# Designing a nanobody against a cyclophilin-like protein

The target is a cyclophilin-like domain-containing protein from Bacillota.

Target sequence: MRLQYRLPIQMPRALASLLQESDIVYTARDYGGFEKVGSLGHTLPAEDSRIAAEPGDVMLYQGGQIVIFYGSNTWSYTRLGRIEGYSSAELAALLGTGDMQVRLSLQED

Starting nanobody, numbered sequentially along the chain: QVQLVESGGGLVQAEGSLRLSCLVSGDLFDLINMGWYRQAPGKQREFVARIETSGTTAYADSVRGRFTISKDNSKKTLYLQMGSLQPEDTAVYYCRLYSRPDYWGQGTQVTVSS

This is the structural model for those sequences.
């Protein structure tokens, strides 16, 4: 059984526009013990740069993959957002060691 | 172009020590996470140690307290200091750059005799 968590993030307008039409569900796999990565299933505008990613960062890789960091690394990304309020250890515990499904949705306030 | 060259493997008696080296060519050494993996005959390649660009290290439970991962940025070399070696540590050891795509070395054999 896989658990879904609500982790608020800031996001760019292009992603928000997609989510206004429907939620997006994708599978994220562990990479290297410091990030979860999966295909979004859509292409978003990318303004890639070298970014030293930190725990909680949510990045776009090559316009089509979502990367959620619970550790750190540096690579060419476009920043999508950041999960606030969690330590690296807390994120690692929430994300777990295996594959997970991620649901992206708009939050109403 | 990036190349990874491991060295320092060999035959060692149980309780002995070895230091593995991984020389990294190209521009990625200081920029990305790096690690060591190993593969024993008939087993899957398994994680041994990782060092993040932040300096944070992680170890497999089986080697914690006995192995130390480190870097020498001036020599563009990743190290694995292995102590208190046991026959179960016998494997081919590989260095890895966590890039896209991943780079792996050719491997260096470590054999621990009883």
């Amino acid at each position: 059984m896989r658990l879904q968590y609500r982790l608020p993030i800031q996001m760019p307008r292009a992603l928000a526009s997609l989510l206004q039409e429907s939620d997006i569900v994708y599978t994220a796999r562990d990479y290297g013990g410091f990030e979860k990565v999966g295909s979004l299933g859509h292409t978003l505008p990318a303004e890639d740069s070298r970014i030293a990613a930190e725990p909680g960062d949510v990045m776009l890789y090559q316009g089509g993959q979502i990367v959620i960091f619970y550790g750190s690394n540096t690579w060419s990304y476009t920043r999508l957002g950041r999960i606030e309020g969690y330590s690296s250890a807390e994120l690692a515990a929430l994300l777990g060691t295996g594959d997970m499904q991620v649901r992206l949705s708009l939050q109403e306030d | 172009q990036v190349q990874l060259v491991e060295s320092g493997g060999g035959l060692v008696q149980a309780e002995g020590s070895l230091r593995l080296s991984c020389l990294v060519s190209g521009d990625l050494f200081d920029l990305i996470n790096m690690g060591w993996y190993r593969q024993a005959p008939g087993k899957q390649r398994e994680f041994v140690a990782r060092i993040e660009t932040s300096g944070t290290t992680a170890y497999a439970d089986s080697v914690r307290g006995r192995f130390t991962i480190s870097k020498d940025n001036s020599k563009k070399t990743l190290y694995l200091q292995m102590g208190s070696l046991q026959p179960e540590d016998t494997a081919v050891y590989y260095c890895r750059l966590y890039s896209r795509p991943d780079y792996w070395g050719q491997g260096t054999q470590v054999t621990v005799s009883s």

All structures and binding outcomes here are computational predictions, not laboratory measurements.

## 1. I32R

The CDR1 mutation I32R is predicted to bind worse than the starting design, which serves as the first parent. Binder I32 packs against target W75, whereas the mutant cannot be placed on the target with confidence. A long, charged arginine may fit poorly where a compact hydrocarbon meets the indole ring.

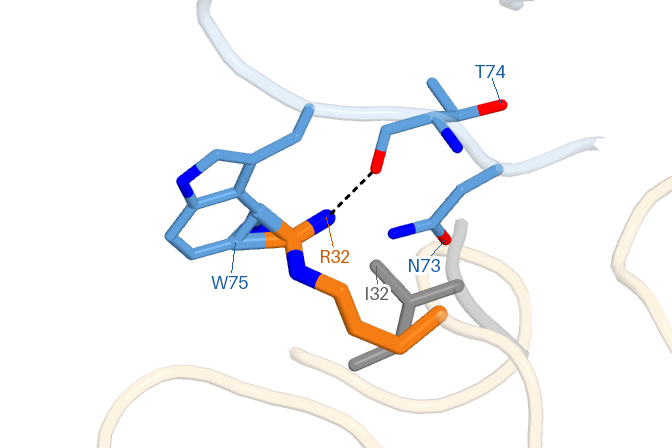
I32R beside target N73, T74 and W75, with the old side chain in gray, the new one in orange and target residues in blue. Only one of the repeated predictions is pictured each time, with dashes for its possible hydrogen bonds; the text goes by what most predictions agree on, which may be fewer bonds.

## 2. Y98R

With Y98R in CDR3, the modelled interaction gets much weaker. The parent's tyrosine lies against target Y31, G32 and F34, and its backbone hydrogen-bonds to target N73. No reliable arrangement emerges with arginine, suggesting that this aromatic patch favors a ring over a flexible, charged chain.

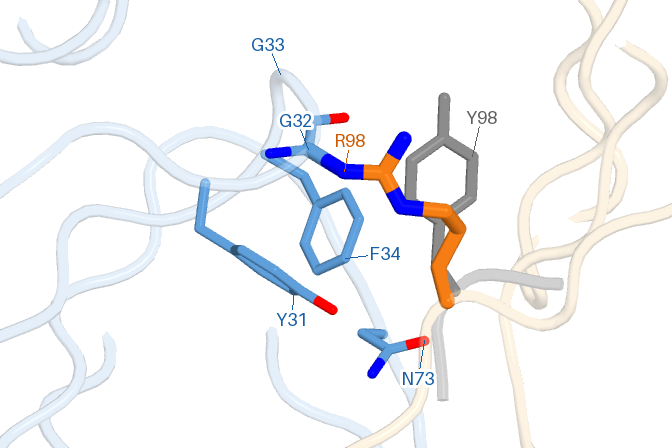
Y98R with target Y31, G32, G33, F34 and N73.

## 3. R100N

R100N, also in CDR3, is predicted to diminish binding. Binder R100 forms a salt bridge with target E35, packs against Y61 and W75, and hydrogen-bonds to Y77. Asparagine has neither the charge nor the reach of arginine, which may explain why the mutant's position is uncertain.

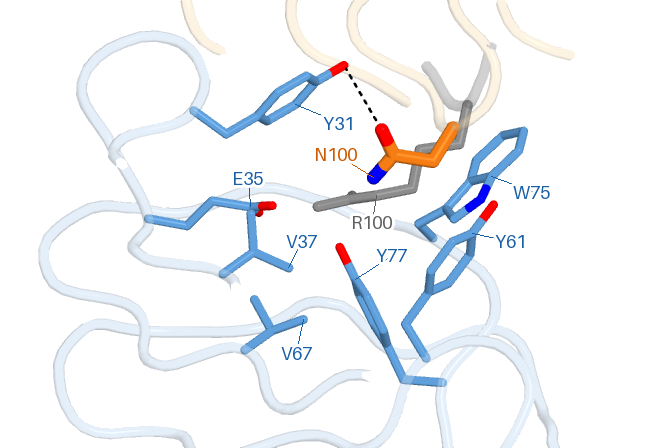
R100N with target Y31, E35, V37, Y61, V67, W75 and Y77.

## 4. F29Y

The CDR1 mutant F29Y scores above the parent. F29 has no consistent contact with the target, and Y29 only grazes target R50. Elsewhere, binder S54 gains a hydrogen bond to target S72, while those from the binder's L31 backbone to target T74 and from binder R100 to target Y77 disappear. These contacts do not clearly explain the gain. F29Y is carried forward in the new parent.

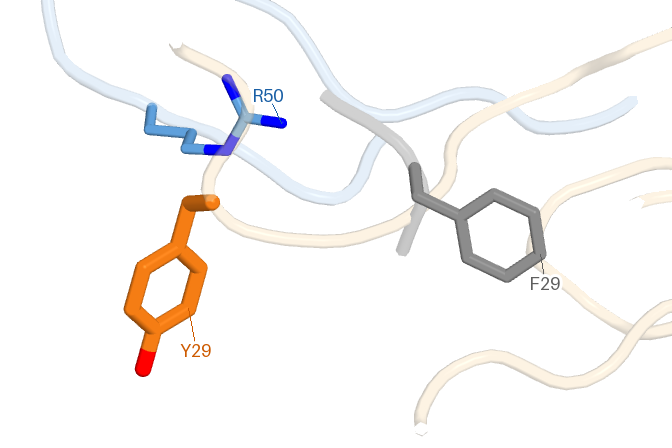
F29Y near target R50, with the old binder laid onto the new pose.

## 5. L28I

L28I in CDR1 leaves predicted binding about the same. In this parent, L28 only brushes target R50. I28 makes no lasting contact, and binder R100 stops packing against target Y31. Exchanging similar hydrophobic residues at so marginal a position seems to matter little, and the parent is kept.

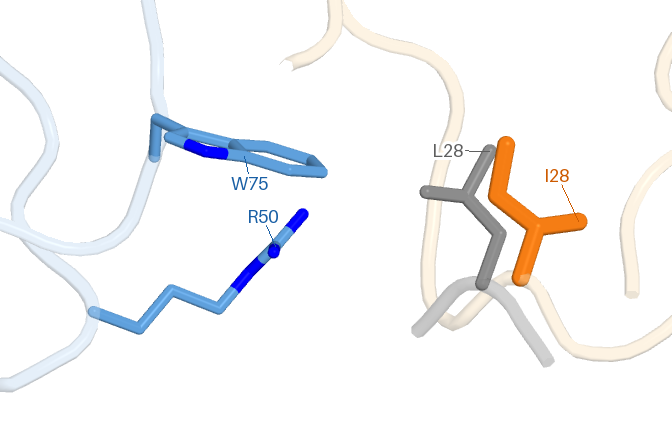
L28I with target R50 and W75.

## 6. S99D

The CDR3 mutant S99D is expected to be a much weaker binder. S99 sits against target W75 and hydrogen-bonds through its backbone to target Y31. With aspartate, the model finds no convincing complex. A carboxylate is costly to remove from water and probably suits this aromatic setting less well than a small, neutral serine.

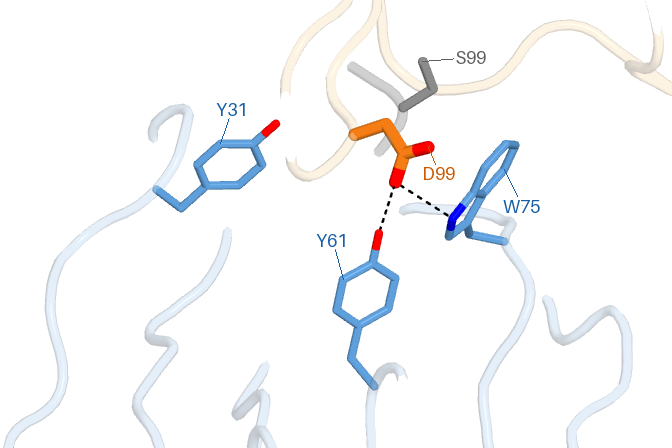
S99D with target Y31, Y61 and W75.

## 7. I32D, N33E and R96K

Combining I32D and N33E in CDR1 with R96K in CDR3 gives a mutant predicted to bind far worse. In the parent, I32 packs against target T74 and W75. N33 rests on target F34 and N73, with hydrogen bonds to S72 and N73, while binder R96 scarcely meets target Y31. The mutant has no dependable pose. Adjacent acids may be unwelcome on this uncharged patch, but no mutation can be blamed individually.

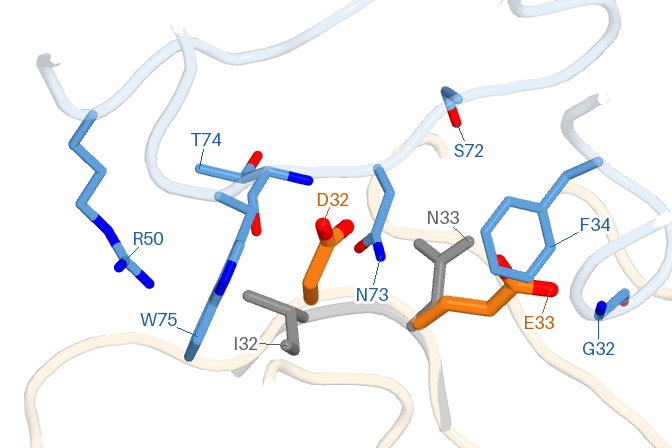
I32D and N33E laid onto the parent's pose, with target G32, F34, R50, S72, N73, T74 and W75.

## 8. I32G, T53S and S54N

Together, I32G in CDR1 and T53S and S54N in CDR2 are predicted to boost binding greatly. Binder G32 only skims target N73, T74 and W75, giving up the isoleucine's packing. Where T53 hardly touches the target, S53 packs against N73 and T74 and hydrogen-bonds to N73 and the T74 backbone. Binder N54 preserves the hydrogen bond to target S72.

Binder L28 now packs against target W75, and binder D30 forms a salt bridge with target R50, although the backbone of binder Y98 loses its bond to target N73. Less bulk at 32 and 53 may let the loops settle closer, but the individual contributions are unresolved. All three mutations enter the new parent.

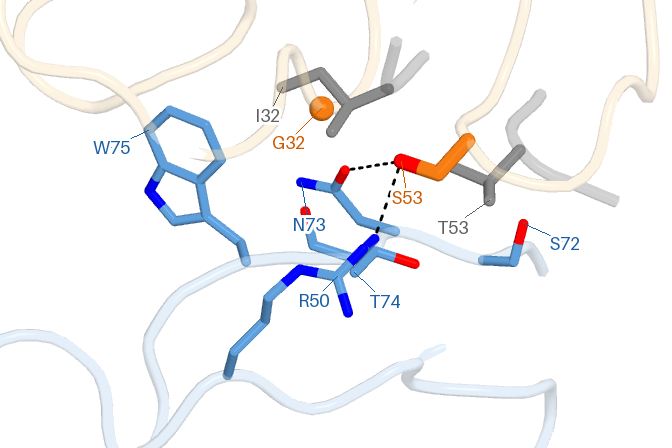
T53S and I32G with target R50, S72, N73, T74 and W75.

## 9. E52T

E52T in CDR2 scores far below the new parent. E52 hydrogen-bonds to both the backbone and side chain of target S72, which T52 barely reaches. Binder N54 also loses its bond to S72, binder S53 its packing on target N73, and binder R50 its packing on target G33. The longer glutamate appears to anchor CDR2 and support its neighbors.

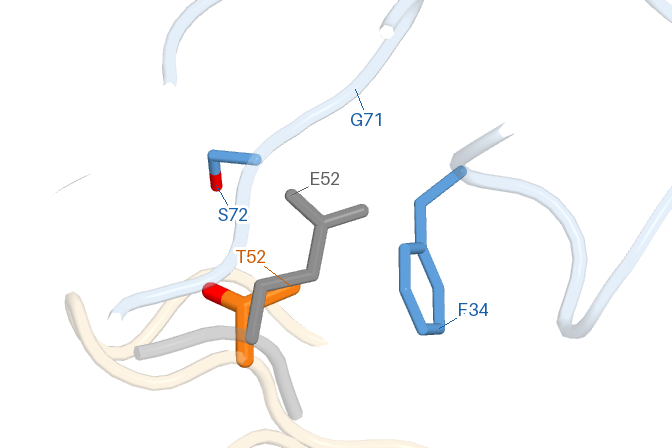
E52T with target F34, G71 and S72.

## 10. L28I, L31V and D102Y

The modelled interaction weakens sharply with L28I and L31V in CDR1 plus D102Y in CDR3. In the parent, L28 packs against target W75, L31 touches it lightly, and D102 both packs against and hydrogen-bonds to target Y31. The mutant's placement is unreliable. Losing the aspartate is a plausible cause, but L28I cannot be excused by its earlier neutrality, since L28 now has a more substantial contact.

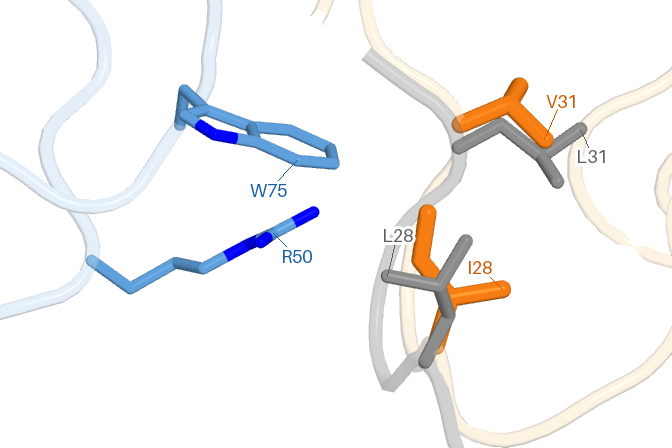
L28I and L31V with target R50 and W75.

## 11. Y98E

Y98E is predicted to bind much worse. It removes the CDR3 ring that covers target Y31, G32 and F34, and leaves no well-defined complex. Since both positive and negative replacements fare badly, the likely requirement is a broad, uncharged packing surface.

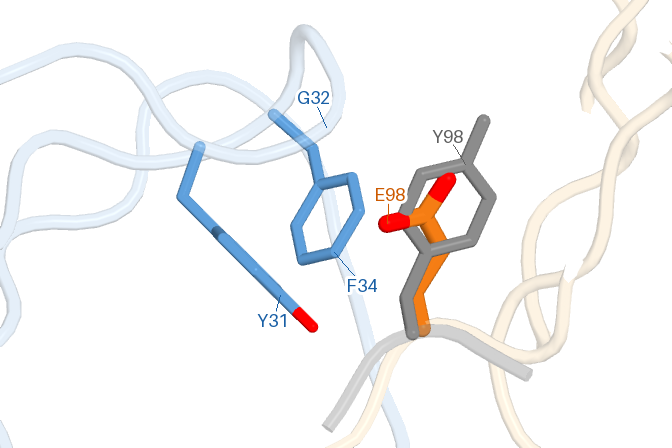
Y98E with target Y31, G32 and F34.

## 12. D102L

The mutant D102L is expected to be a far weaker binder. Aspartate at this CDR3 position packs against target Y31 and hydrogen-bonds to it, while leucine makes only glancing contact. Binder R100 also loses its packing against target V37 and Q65. Leucine's side chain cannot accept a hydrogen bond, so a polar link that may steady the loop is missing.

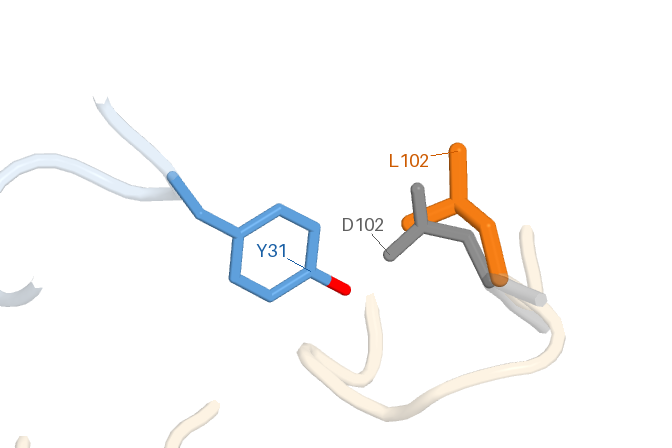
D102L beside target Y31.

## 13. N33Q

N33Q in CDR1 is predicted to diminish binding severely. N33 fits against target F34 and N73, hydrogen-bonds to the S72 backbone, and uses its own backbone to bond to N73. Glutamine keeps the amide but adds a methylene, and no trustworthy pose results. The site appears to demand a particular length as well as polarity.

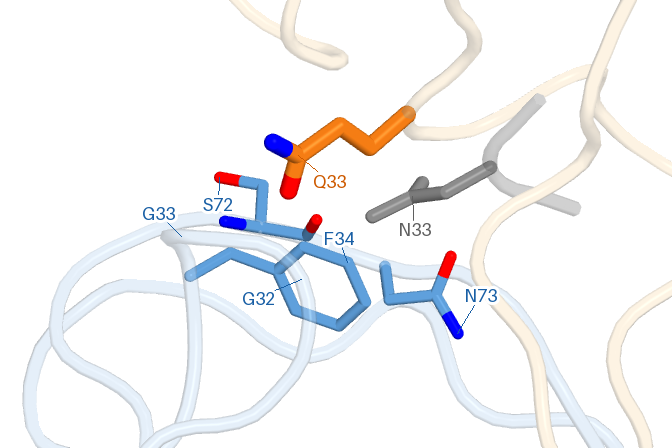
N33Q with target G32, G33, F34, S72 and N73.

## 14. Y98A, S99Q and R100Q

The CDR3 mutant carrying Y98A, S99Q and R100Q scores far below the parent. It removes the ring lying on target Y31, G32 and F34 and enlarges the residue beside target W75. It also replaces an arginine that, in this parent, pairs with target E35, packs against Y31, V37, Y61 and Q65, and hydrogen-bonds to Y61 and Q65. The model cannot settle on a complex, and any of these changes could contribute.

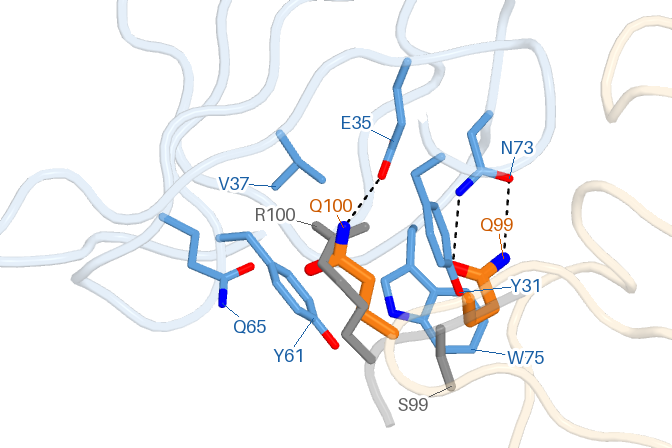
R100Q and S99Q with target Y31, E35, V37, Y61, Q65, N73 and W75.

## 15. Y98R

Applied to the current parent, Y98R is again predicted to bind far worse. The tyrosine's packing against target Y31, G32 and F34 gives way to an uncertain pose. The intervening CDR1 and CDR2 mutations evidently do not make this CDR3 ring dispensable.

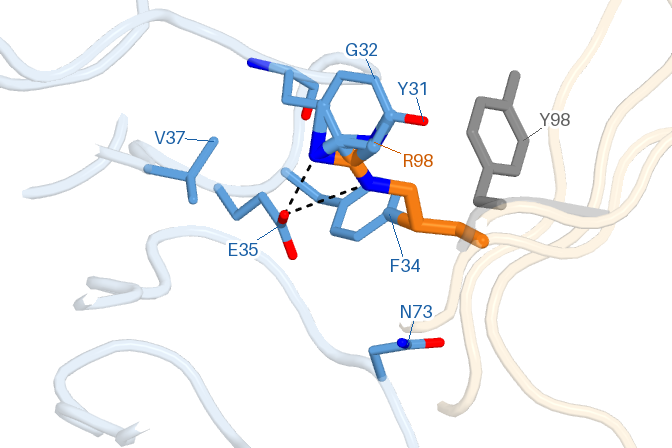
Y98R with target Y31, G32, F34, E35, V37 and N73.

## 16. L31F, R50T and S53T

With L31F in CDR1 and R50T and S53T in CDR2, the modelled interaction gets much weaker. Binder F31, like the leucine, makes only faint contact. Binder R50 packs along target G32, G33 and F34 and hydrogen-bonds to the G32 backbone, but T50 retains only F34. Binder T53 packs against and hydrogen-bonds to target T74 but lacks the serine's contacts with N73.

Binder E52 gains packing on target F34. However, binder D30 loses its salt bridge to target R50, binder L97 leaves target W75, and binder R100 leaves target V37. Shortening the binder's R50 may matter considerably, though it is not tested alone.

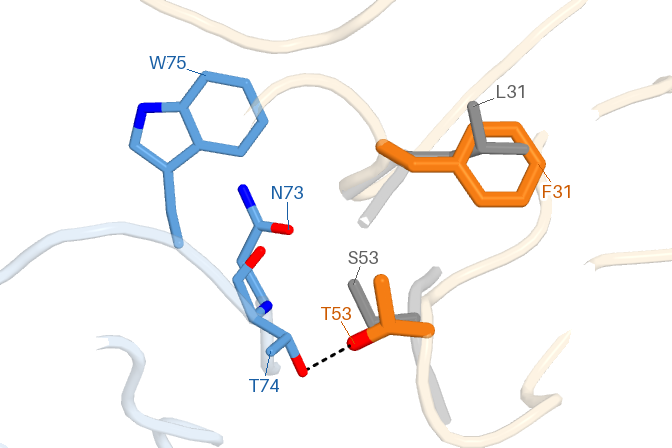
S53T and L31F with target N73, T74 and W75.

## 17. D30G, L31D and D102R

D30G and L31D in CDR1, together with D102R in CDR3, are predicted to diminish binding greatly. They remove the acid paired with target R50, put a charge in place of the leucine near target W75, and reverse the charge of the residue bonded to target Y31. No credible pose remains. The acid at 31 apparently cannot make up for the combined losses.

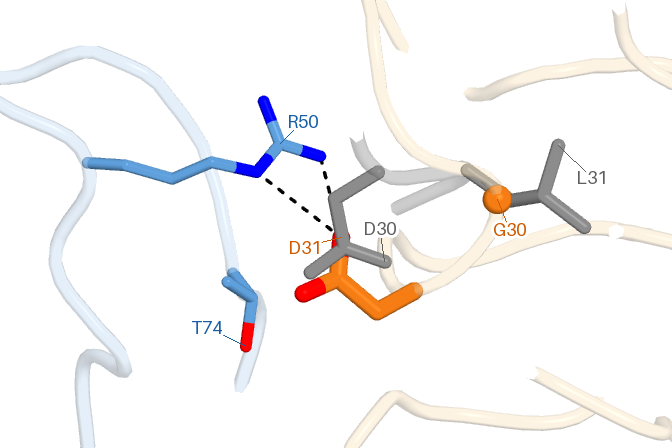
L31D and D30G with target R50 and T74.

## 18. N33S

The CDR1 mutant N33S is expected to be a weaker binder. Serine keeps the asparagine's contacts with target F34, S72 and N73, and adds a hydrogen bond to N73. Binder S53 shifts a hydrogen bond from target N73 to S72, and binder E52 gains packing on target G71. Binder D30 trades packing on target R50 for a backbone hydrogen bond, while binder R100 loses target V37. These mixed changes offer no clear explanation, although serine may fill the site less well.

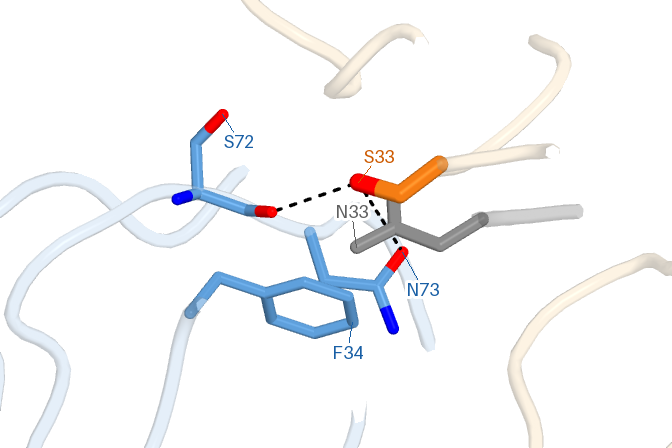
N33S with target F34, S72 and N73.

## What the target wants from a binder

The best design overall is mutant 8, which carries F29Y, I32G, T53S and S54N. It is predicted to bind far better than the starting nanobody, with a moderately confident interface.

Final sequence: QVQLVESGGGLVQAEGSLRLSCLVSGDLYDLGNMGWYRQAPGKQREFVARIESNGTTAYADSVRGRFTISKDNSKKTLYLQMGSLQPEDTAVYYCRLYSRPDYWGQGTQVTVSS

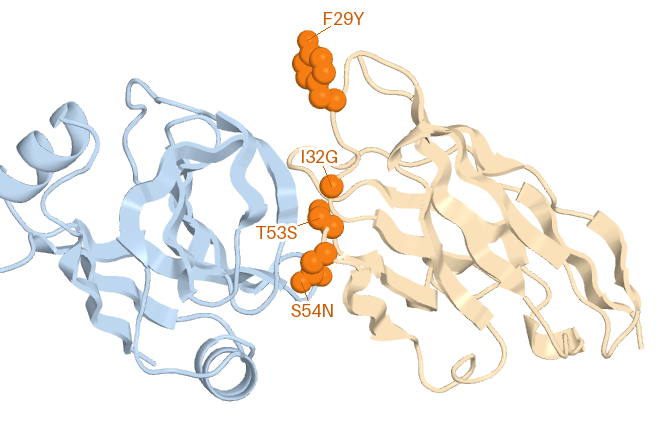
The final complex, with the target in pale blue, the binder in pale orange and side chains that differ from the start as orange spheres.

In CDR3, the predictions favor tyrosine at 98 over target Y31, G32 and F34, and a small, neutral serine at 99 beside target W75. They also favor a long, positive arginine at 100 for target E35, and aspartate at 102 to hydrogen-bond to target Y31.

Around target S72, N73 and T74, the preference is for polar side chains of the appropriate length, especially binder N33 and E52. Binder G32, S53 and N54 are favored as a set, and Y29 helps for reasons that remain unclear. The best model also places binder R50 along target G32 to F34, binder D30 against target R50, and the leucines at 28 and 97 against target W75, although their individual importance is not established.

The predictions argue against charged side chains at binder positions 32, 98 and 99, shorter ones at 52 and 100, a hydrophobic one at 102, and either lengthening or shortening N33.